User: What surface does this antibody Fv cover on its target, the bacterial large ribosomal subunit protein bL17?
Target: MRHKVKRKKLNMQRDHRKALLRNLATSIILFENVKTTSAKAKQVRPIVERLITKAKTKDTVTAIRQIERVVFDDKAGKKLIEVLKDRYKDRPGGYTRIIKLGHRAGDAAEMVQIQLV
Starting design: VH: EVQLQESGPSLVKPSQTLSLTCSVTGDSITDRRWSWIRKFPGNKLEYMGYIDFFGYTDYHPSLKSRISITRDTSKNQYYLQLNSVTTEDTATYYCARGKFDYWGQGTSVTVSS VL: DIVLTQSPATLSVTPGDSVSLSCRASQSVDFLLHWYQQKSHESPRLLIKYAFERSSGIPSRFSGSGSGTDFTLSINSVETEDFGMYFCQQDYSTPWTFGGGTKLEIK

The predicted pose of the binder on its target:
């Protein structure tokens, strides 16, 4: 019983983190410039980069289906296919940039801006 | 403001084709996925299929042999065709956007002789 | 197909009561579980998305929790406008499916 309750709590925290990062990835695709903590930016960067790689390398139907499982807004999926695929067609990787902004008051979390290049 | 409105016949005979239209205002049908969902008597909801922003479709496997979802981007409308209907297709039919955040009012369709 | 089982089928309460509605999936849907309310003569309305996130305009008395196979919609201090049908829905795997619903009715 105790192990089952502890595992349930840990799974919920993991899934909340996943949802947070997918929301953040969706926002980065849509708005191309997002302020967040350094920890979140480092975790979301590979998600955003994989989404752009899927848009570039998979056939269109496959890309759409795989992207829609990750993004929380259909417009982000559309933008990946219609705009970002072509923007980065000649770039092999490194589609994001992280810019340090200093530390947040209170908890001293390092703040950054994550951008599409 | 995004609005969806279903239209079509309220009565269809068995073995005929049910054809419905969803008219969309406040958003472009090329920007999102657009779904058809139906509610049977007894309050059971069933996802039927969608058409995405490029016009590709996904269909519920149980309907795949009978269903067609198409669109007309110049009218900002998308359509449901359901072939060979039976009385078991009697339901309220809804169109819905993307992640089902906007729904039409629904249209009641009865299949009977 | 992923089956979503909602319980109870009917829940009779007095306004002011707090309630919990259950949705159980036949296999894991991660957190890709959403909740809808449908009042009489209305279309469904999205309440909770991604197990826990309230949709825009949804009062704070509604909350969601759960992950994997077991999910809960909670309503703190039920109001008279809350009576109606509640459905869960998964979009983890096609075909996307709905639960059978829970009717929230006045005692």
């Amino acid at each position: 019983m105790r192990h089952k309750v502890k595992r349930k709590k840990l799974n919920m925290q993991r899934d909340h983190r996943k949802a947070l990062l997918r929301n953040l990835a969706t926002s980065i695709i849509l708005f191309e410039n997002v302020k967040t903590t350094s920890a979140k930016a480092k975790q979301v960067r590979p998600i955003v980069e994989r989404l752009i790689t899927k848009a570039k390398t998979k056939d269109t139907v496959t890309a759409i289906r795989q992207i829609e499982r990750v993004v929380f807004d259909d417009k982000a999926g559309k933008k990946l296919i219609e705009v970002l695929k072509d923007r980065y067609k000649d770039r092999p990787g490194g589609y994001t940039r992280i810019i340090k902004l200093g530390h947040r008051a209170g908890d001293a979390a390092e703040m950054v801006q994550i951008q599409l290049v | 403001e995004v609005q969806l409105q279903e239209s079509g016949p309220s009565l269809v005979k068995p073995s005929q084709t049910l054809s419905l239209t969803c008219s969309v205002t406040g958003d472009s049908i090329t920007d999102r996925r657009w779904s058809w969902i139906r509610k049977f008597p007894g309050n059971k909801l069933e996802y039927m299929g969608y058409i995405d922003f490029f016009g590709y479709t996904d269909y519920h496997p149980s309907l795949k042999s009978r269903i067609s979802i198409t669109r007309d981007t110049s009218k900002n409308q998308y359509y449901l065709q359901l072939n060979s209907v039976t009385t078991e297709d009697t339901a309220t039919y809804y169109c819905a956007r993307g992640k089902f955040d906007y729904w039409g009012q629904g249209t009641s369709v009865t299949v009977s002789s | 197909d992923i089956v979503l089982t909602q319980s109870p089928a009917t829940l009779s309460v007095t306004p002011g009561d707090s309630v919990s509605l259950s949705c159980r999936a036949s296999q894991s849907v991660d957190f890709l579980l959403h909740w809808y309310q449908q009042k009489s003569h209305e279309s469904p309305r999205l309440l909770i998305k991604y197990a826990f996130e309230r949709s825009s305009g949804i009062p704070s008395r509604f909350s969601g929790s759960g992950s994997g196979t077991d999910f809960t919609l909670s309503i703190n201090s039920v109001e008279t406008e809350d009576f109606g049908m509640y459905f869960c829905q998964q979009d983890y795997s096609t075909p996307w499916t709905f639960g059978g619903g829970t009717k929230l009715e006045i005692k």

Model: It covers a mostly helical, highly charged surface. The heavy chain lies over the target's T60 to E82, while the light chain meets D15 to N23 and the loop residue F72. All structures and effects on binding here are computed, not measured, and reflect how a structure predictor judges the interface. Numbering is sequential along each chain. Binder residues are marked heavy or light, and the rest are the target's.

User: What does the first step, heavy Y56K, do?

Model: Heavy Y56 rests against T60, V61 and I64. The swap is expected to hurt. Lysine finds no lasting partner, and heavy Y50 loses its hydrogen bond to E68. This largely nonpolar patch probably suits a ring better than a charge.

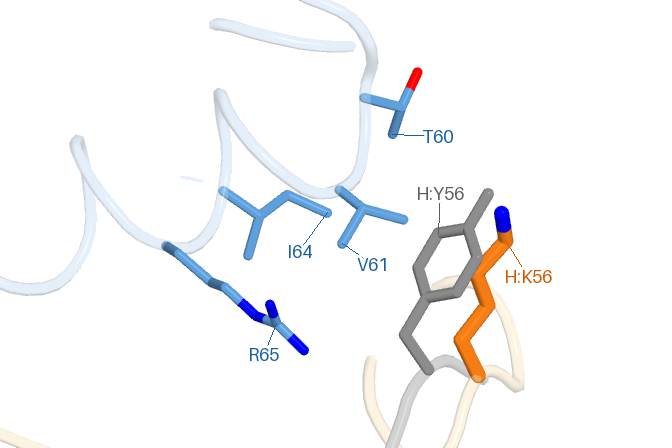
Heavy Y56K near T60, V61, I64 and R65, with the old side chain gray, the new one orange and target residues blue. The close-ups each come from a single predicted structure, whose polar contacts are dashed; the text counts only contacts that most of the models share.

User: And heavy F53L?

Model: The ring lies on I64, G77 and K78. Replacing it is expected to hurt badly. Leucine touches D74 and K78 instead, and heavy R33 loses its salt bridge to D74, so the ring may also steady its neighbors.

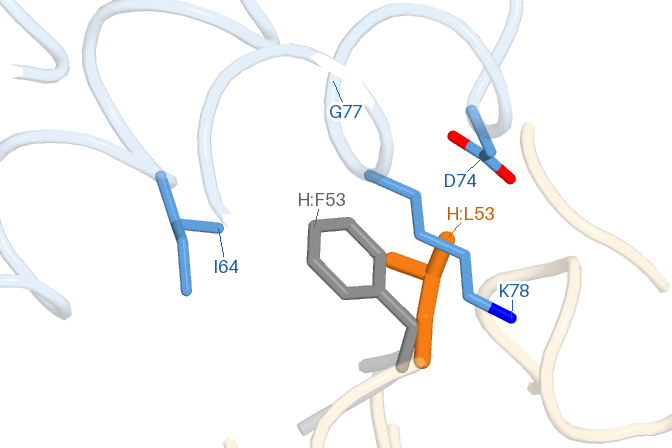
Heavy F53L near I64, D74, G77 and K78.

User: What about light L32R?

Model: The leucine only grazes R22. Arginine is expected to help, and this becomes the best design so far. It lies against R69 and hydrogen-bonds to its backbone, a reach that apparently outweighs the like charge of nearby R22.

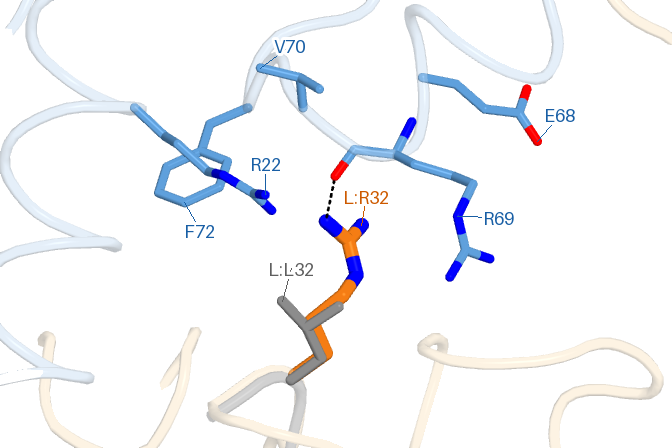
Light L32R near R22, R69 and F72.

User: How about heavy D31T with heavy Y56F?

Model: Heavy D31 touches K75 and forms a salt bridge with K78, while heavy Y56 covers V61 and I64. Together the swaps are expected to hurt badly. Phenylalanine covers T60, V61 and I64, but threonine makes only glancing contact. The lost bridge is a plausible cause, though neither swap is isolated.

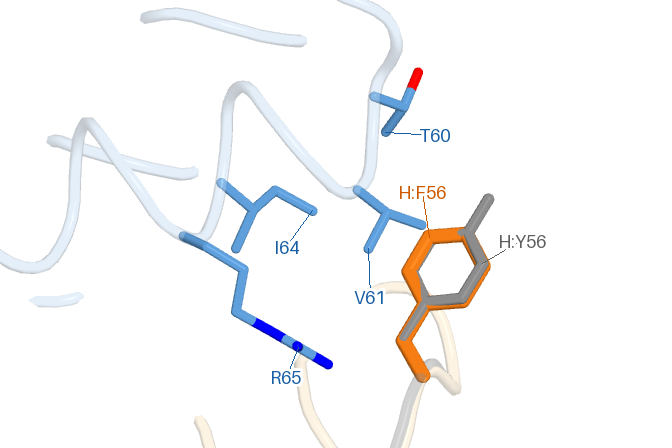
Heavy Y56F near T60, V61, I64 and R65.

User: Light F52W?

Model: Light F52 sits on H16 and A19. No real change is predicted, so phenylalanine stays. Tryptophan also reaches D15, but the extra surface seems to add little.

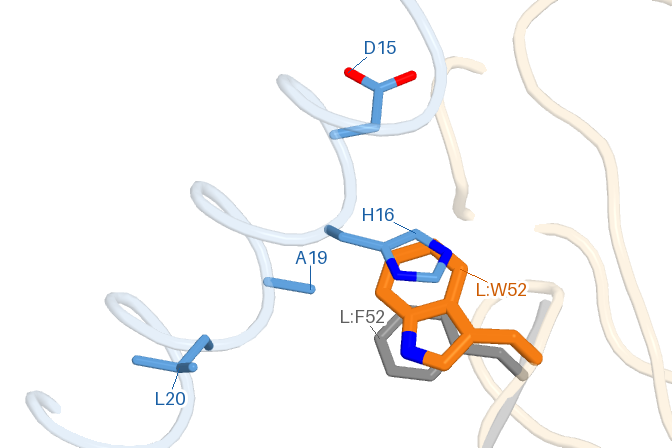
Light F52W near D15, H16, A19 and L20.

User: What happens with light Y92Q?

Model: Light Y92 hydrogen-bonds to R69 through its own backbone. The swap looks neutral in the prediction and is dropped. Glutamine keeps that bond, which needs no particular side chain.

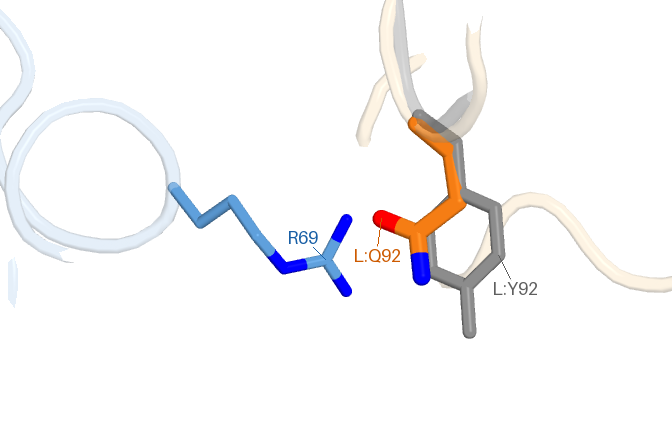
Light Y92Q beside R69.

User: And heavy F54Y?

Model: Heavy F54 spans T60, I64, I81 and E82. Predicted binding holds level, so the swap is not kept. Tyrosine covers the same residues, and its hydroxyl finds no bonding partner on the target.

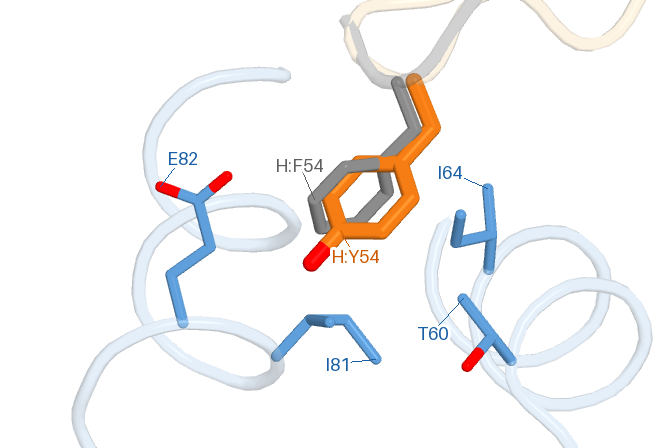
Heavy F54Y near T60, I64, I81 and E82.

User: What about heavy F54L?

Model: This replaces the same ring over the same patch. It is expected to help, and joins light R32 in the best design so far. Leucine touches only I64, while heavy F53 extends onto I81 and E82. The smaller side chain may let its neighbor settle in.

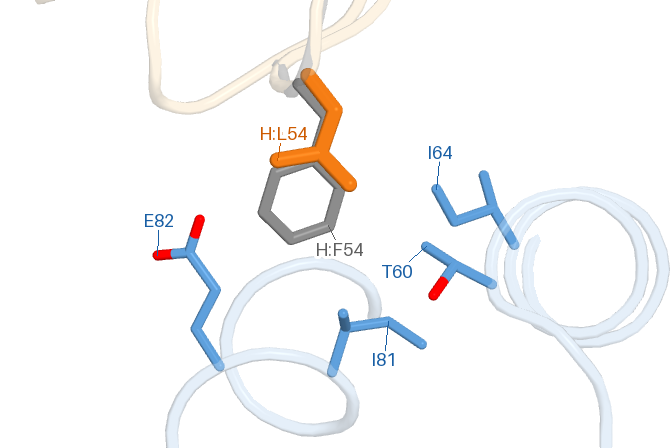
Heavy F54L near T60, I64, I81 and E82.

User: Light E53S?

Model: By now the glutamate only brushes N23. The prediction hardly moves, and glutamate stays. Serine makes no stable contact, so one marginal residue probably replaces another.

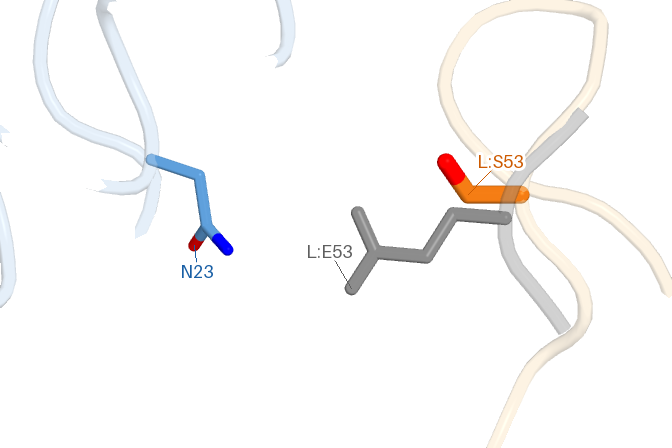
Light E53S beside N23.

User: How does heavy R32Y fare with heavy L54Y?

Model: Heavy R32 forms a salt bridge with D73 and lies against D74 and the like-charged K75. Heavy L54 touches I64. This pair is expected to hurt. Heavy Y32 retains the packing without the bridge. Heavy Y54 covers the wider patch and hydrogen-bonds to E82, but heavy F53 comes off G77 and E82. Either swap could be responsible.

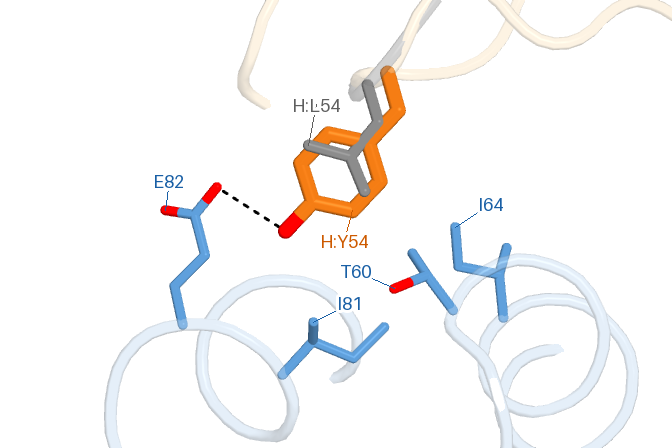
Heavy L54Y near T60, I64, I81 and E82.

User: And heavy F53Y?

Model: The phenylalanine now covers I64, G77, K78, I81 and E82. The prediction is about even, so it stays. Tyrosine gives up I81 and E82 but hydrogen-bonds to the backbone of G77 and K78, perhaps a fair trade. Given the leucine result, the ring itself seems to matter.

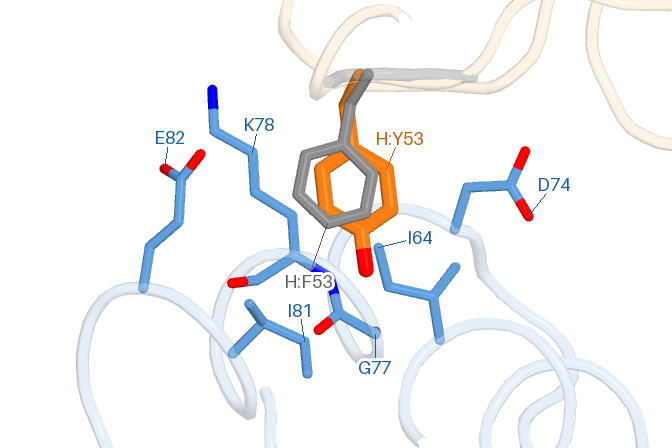
Heavy F53Y near I64, G77, K78, I81 and E82.

User: What about heavy R33K with heavy Y50D?

Model: Heavy R33 lies against E68 and D74, forms salt bridges with both, and bonds to D74 through its backbone. Heavy Y50 hydrogen-bonds to R65 and E68. Little difference is expected, and neither swap is kept. Lysine preserves the E68 bridge and the backbone bond, which may suffice even though aspartate finds no partner.

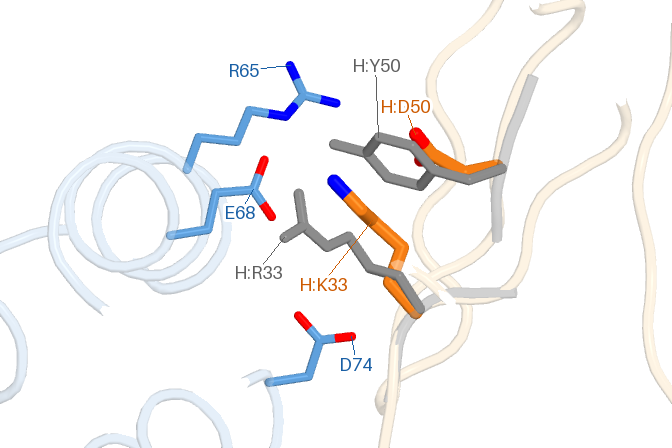
Heavy R33K and heavy Y50D near R65, E68 and D74.

User: Light F31R?

Model: Light F31 nestles among D15, K18, A19, R22 and F72. Here the swap is expected to hurt a great deal. Arginine reaches only D15, forming a salt bridge, and heavy R33 loses its bridge to D74. One charge pair seems a poor substitute for broad packing, especially near the positive K18 and R22.

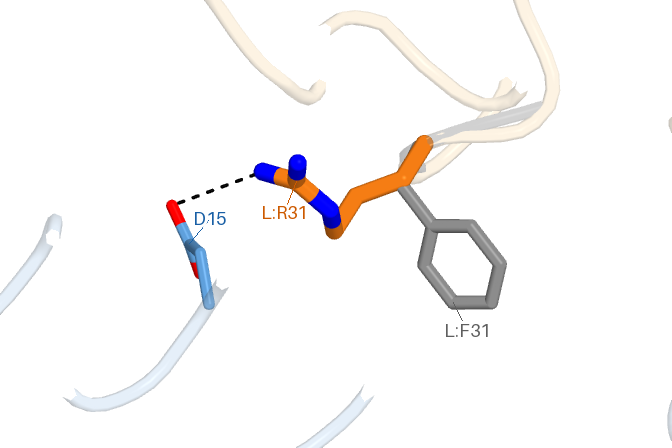
Light F31R beside D15, with the old binder laid onto the new pose.

User: And heavy R33V with light F52M?

Model: Heavy R33 holds E68 and D74, and light F52 covers H16, A19 and L20. The combination is expected to hurt severely. The model cannot place this binder reliably, so its contacts offer no explanation. Losing the charge between two acids may contribute, but so may losing the ring.

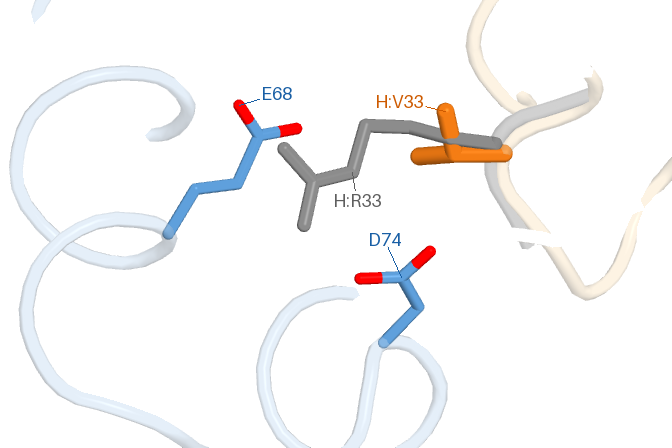
Heavy R33V near E68 and D74, with the variant laid onto the earlier design's pose.

User: Light D30Y?

Model: The aspartate forms a salt bridge with K18 but sits near the like-charged D15. The predicted effect is negligible, and aspartate stays. Tyrosine just skims D15, so removing both an attraction and a repulsion may cancel out.

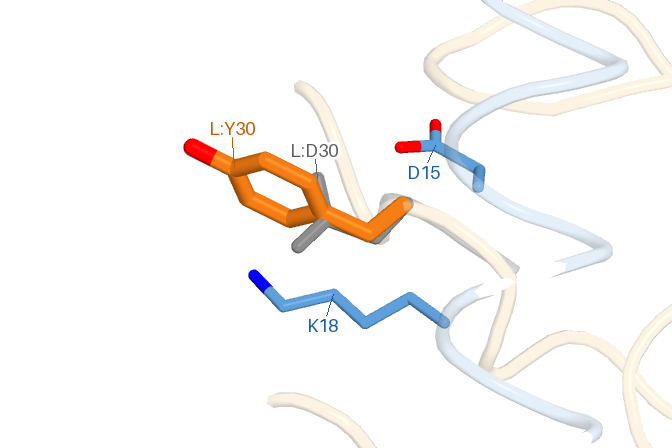
Light D30Y near D15 and K18.

User: What do heavy K99N and light E53M do together?

Model: Heavy K99 grazes E68, V71, F72 and D74, and light E53 grazes N23. The pair is expected to help, and both enter the best design so far. Asparagine has no lasting contact, while methionine settles against A19, L20, N23 and F72. Filling that mostly nonpolar patch, which serine does not reach, is a likely reason, though the swaps cannot be separated.

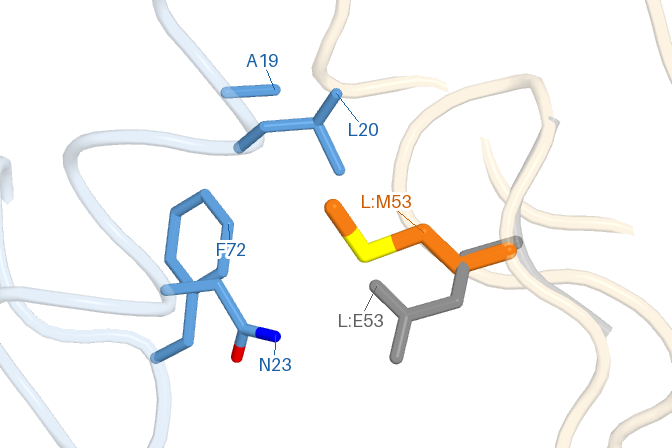
Light E53M near A19, L20, N23 and F72.

User: How about heavy R33K with light Y50D?

Model: Heavy R33 bridges E68 and D74, and light Y50 leans on F72. These swaps are expected to hurt sharply. Lysine keeps both bridges and aspartate still touches F72, but heavy Y50 loses E68, heavy T57 loses R65, and light M53 leaves L20. Since heavy R33K is tolerated in another pairing, suspicion falls, without proof, on putting a charge against F72.

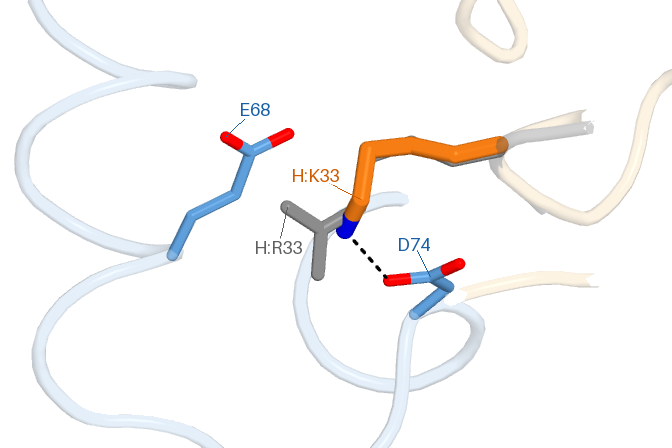
Heavy R33K near E68 and D74.

User: And heavy R33Y with heavy Y50N?

Model: Heavy R33 has its two salt bridges, and heavy Y50 bonds to R65 and E68. The change is expected to hurt. The new tyrosine lies against both acids and hydrogen-bonds to E68 but cannot form salt bridges, while asparagine makes no firm contact. Heavy Y50's bonds seem dispensable when lysine occupies heavy 33, so the missing charge is the likelier cause.

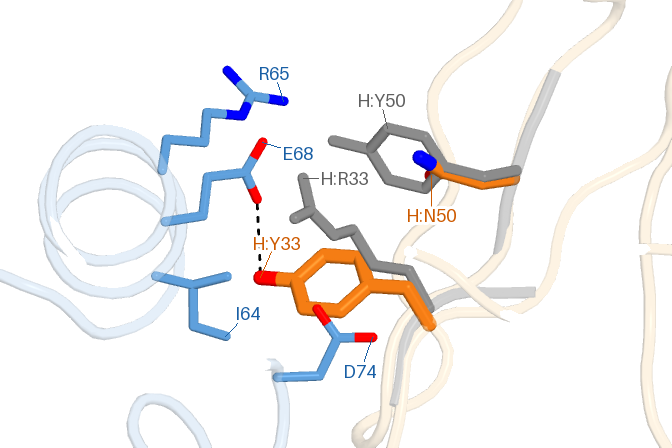
Heavy R33Y and heavy Y50N near R65, E68 and D74.

User: Which design comes out best overall?

Model: The one carrying heavy F54L, heavy K99N, light L32R and light E53M. It is predicted to bind far better than the start, with a confidently modelled interface.
Final design: VH: EVQLQESGPSLVKPSQTLSLTCSVTGDSITDRRWSWIRKFPGNKLEYMGYIDFLGYTDYHPSLKSRISITRDTSKNQYYLQLNSVTTEDTATYYCARGNFDYWGQGTSVTVSS VL: DIVLTQSPATLSVTPGDSVSLSCRASQSVDFRLHWYQQKSHESPRLLIKYAFMRSSGIPSRFSGSGSGTDFTLSINSVETEDFGMYFCQQDYSTPWTFGGGTKLEIK

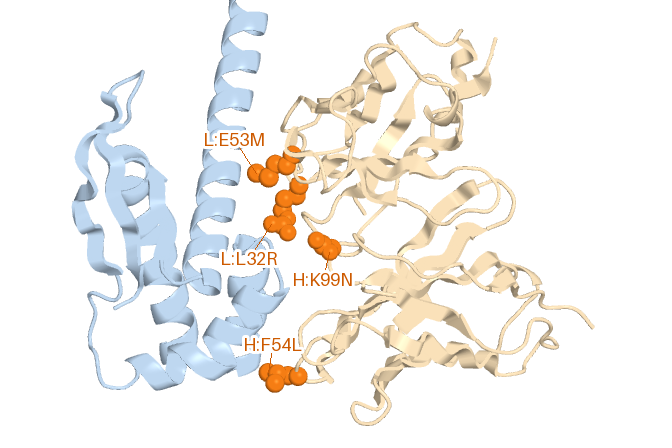
The whole final complex, with the target pale blue, the binder pale orange and side chains that differ from the start as orange spheres.

User: What does this target want from a binder?

Model: The predictions most clearly favor rings at heavy 53, over I64, G77 and K78, and at light 31, between A19, R22 and F72. They also favor a ring at heavy 56 over V61 and I64, a smaller leucine at heavy 54, and arginine at light 32 reaching the backbone of R69.

Paired swaps give more tentative support to a positive charge at heavy 33 for E68 and D74, arginine at heavy 32 for D73, and aspartate at heavy 31 for K75 and K78. They likewise point to methionine at light 53 and a ring at light 50, both against F72.

On these predictions, avoid replacing well-packed rings with charges, shrinking heavy 53 to leucine, or removing the salt bridges around E68 to K78. More contacts from a single residue do not guarantee better predicted binding.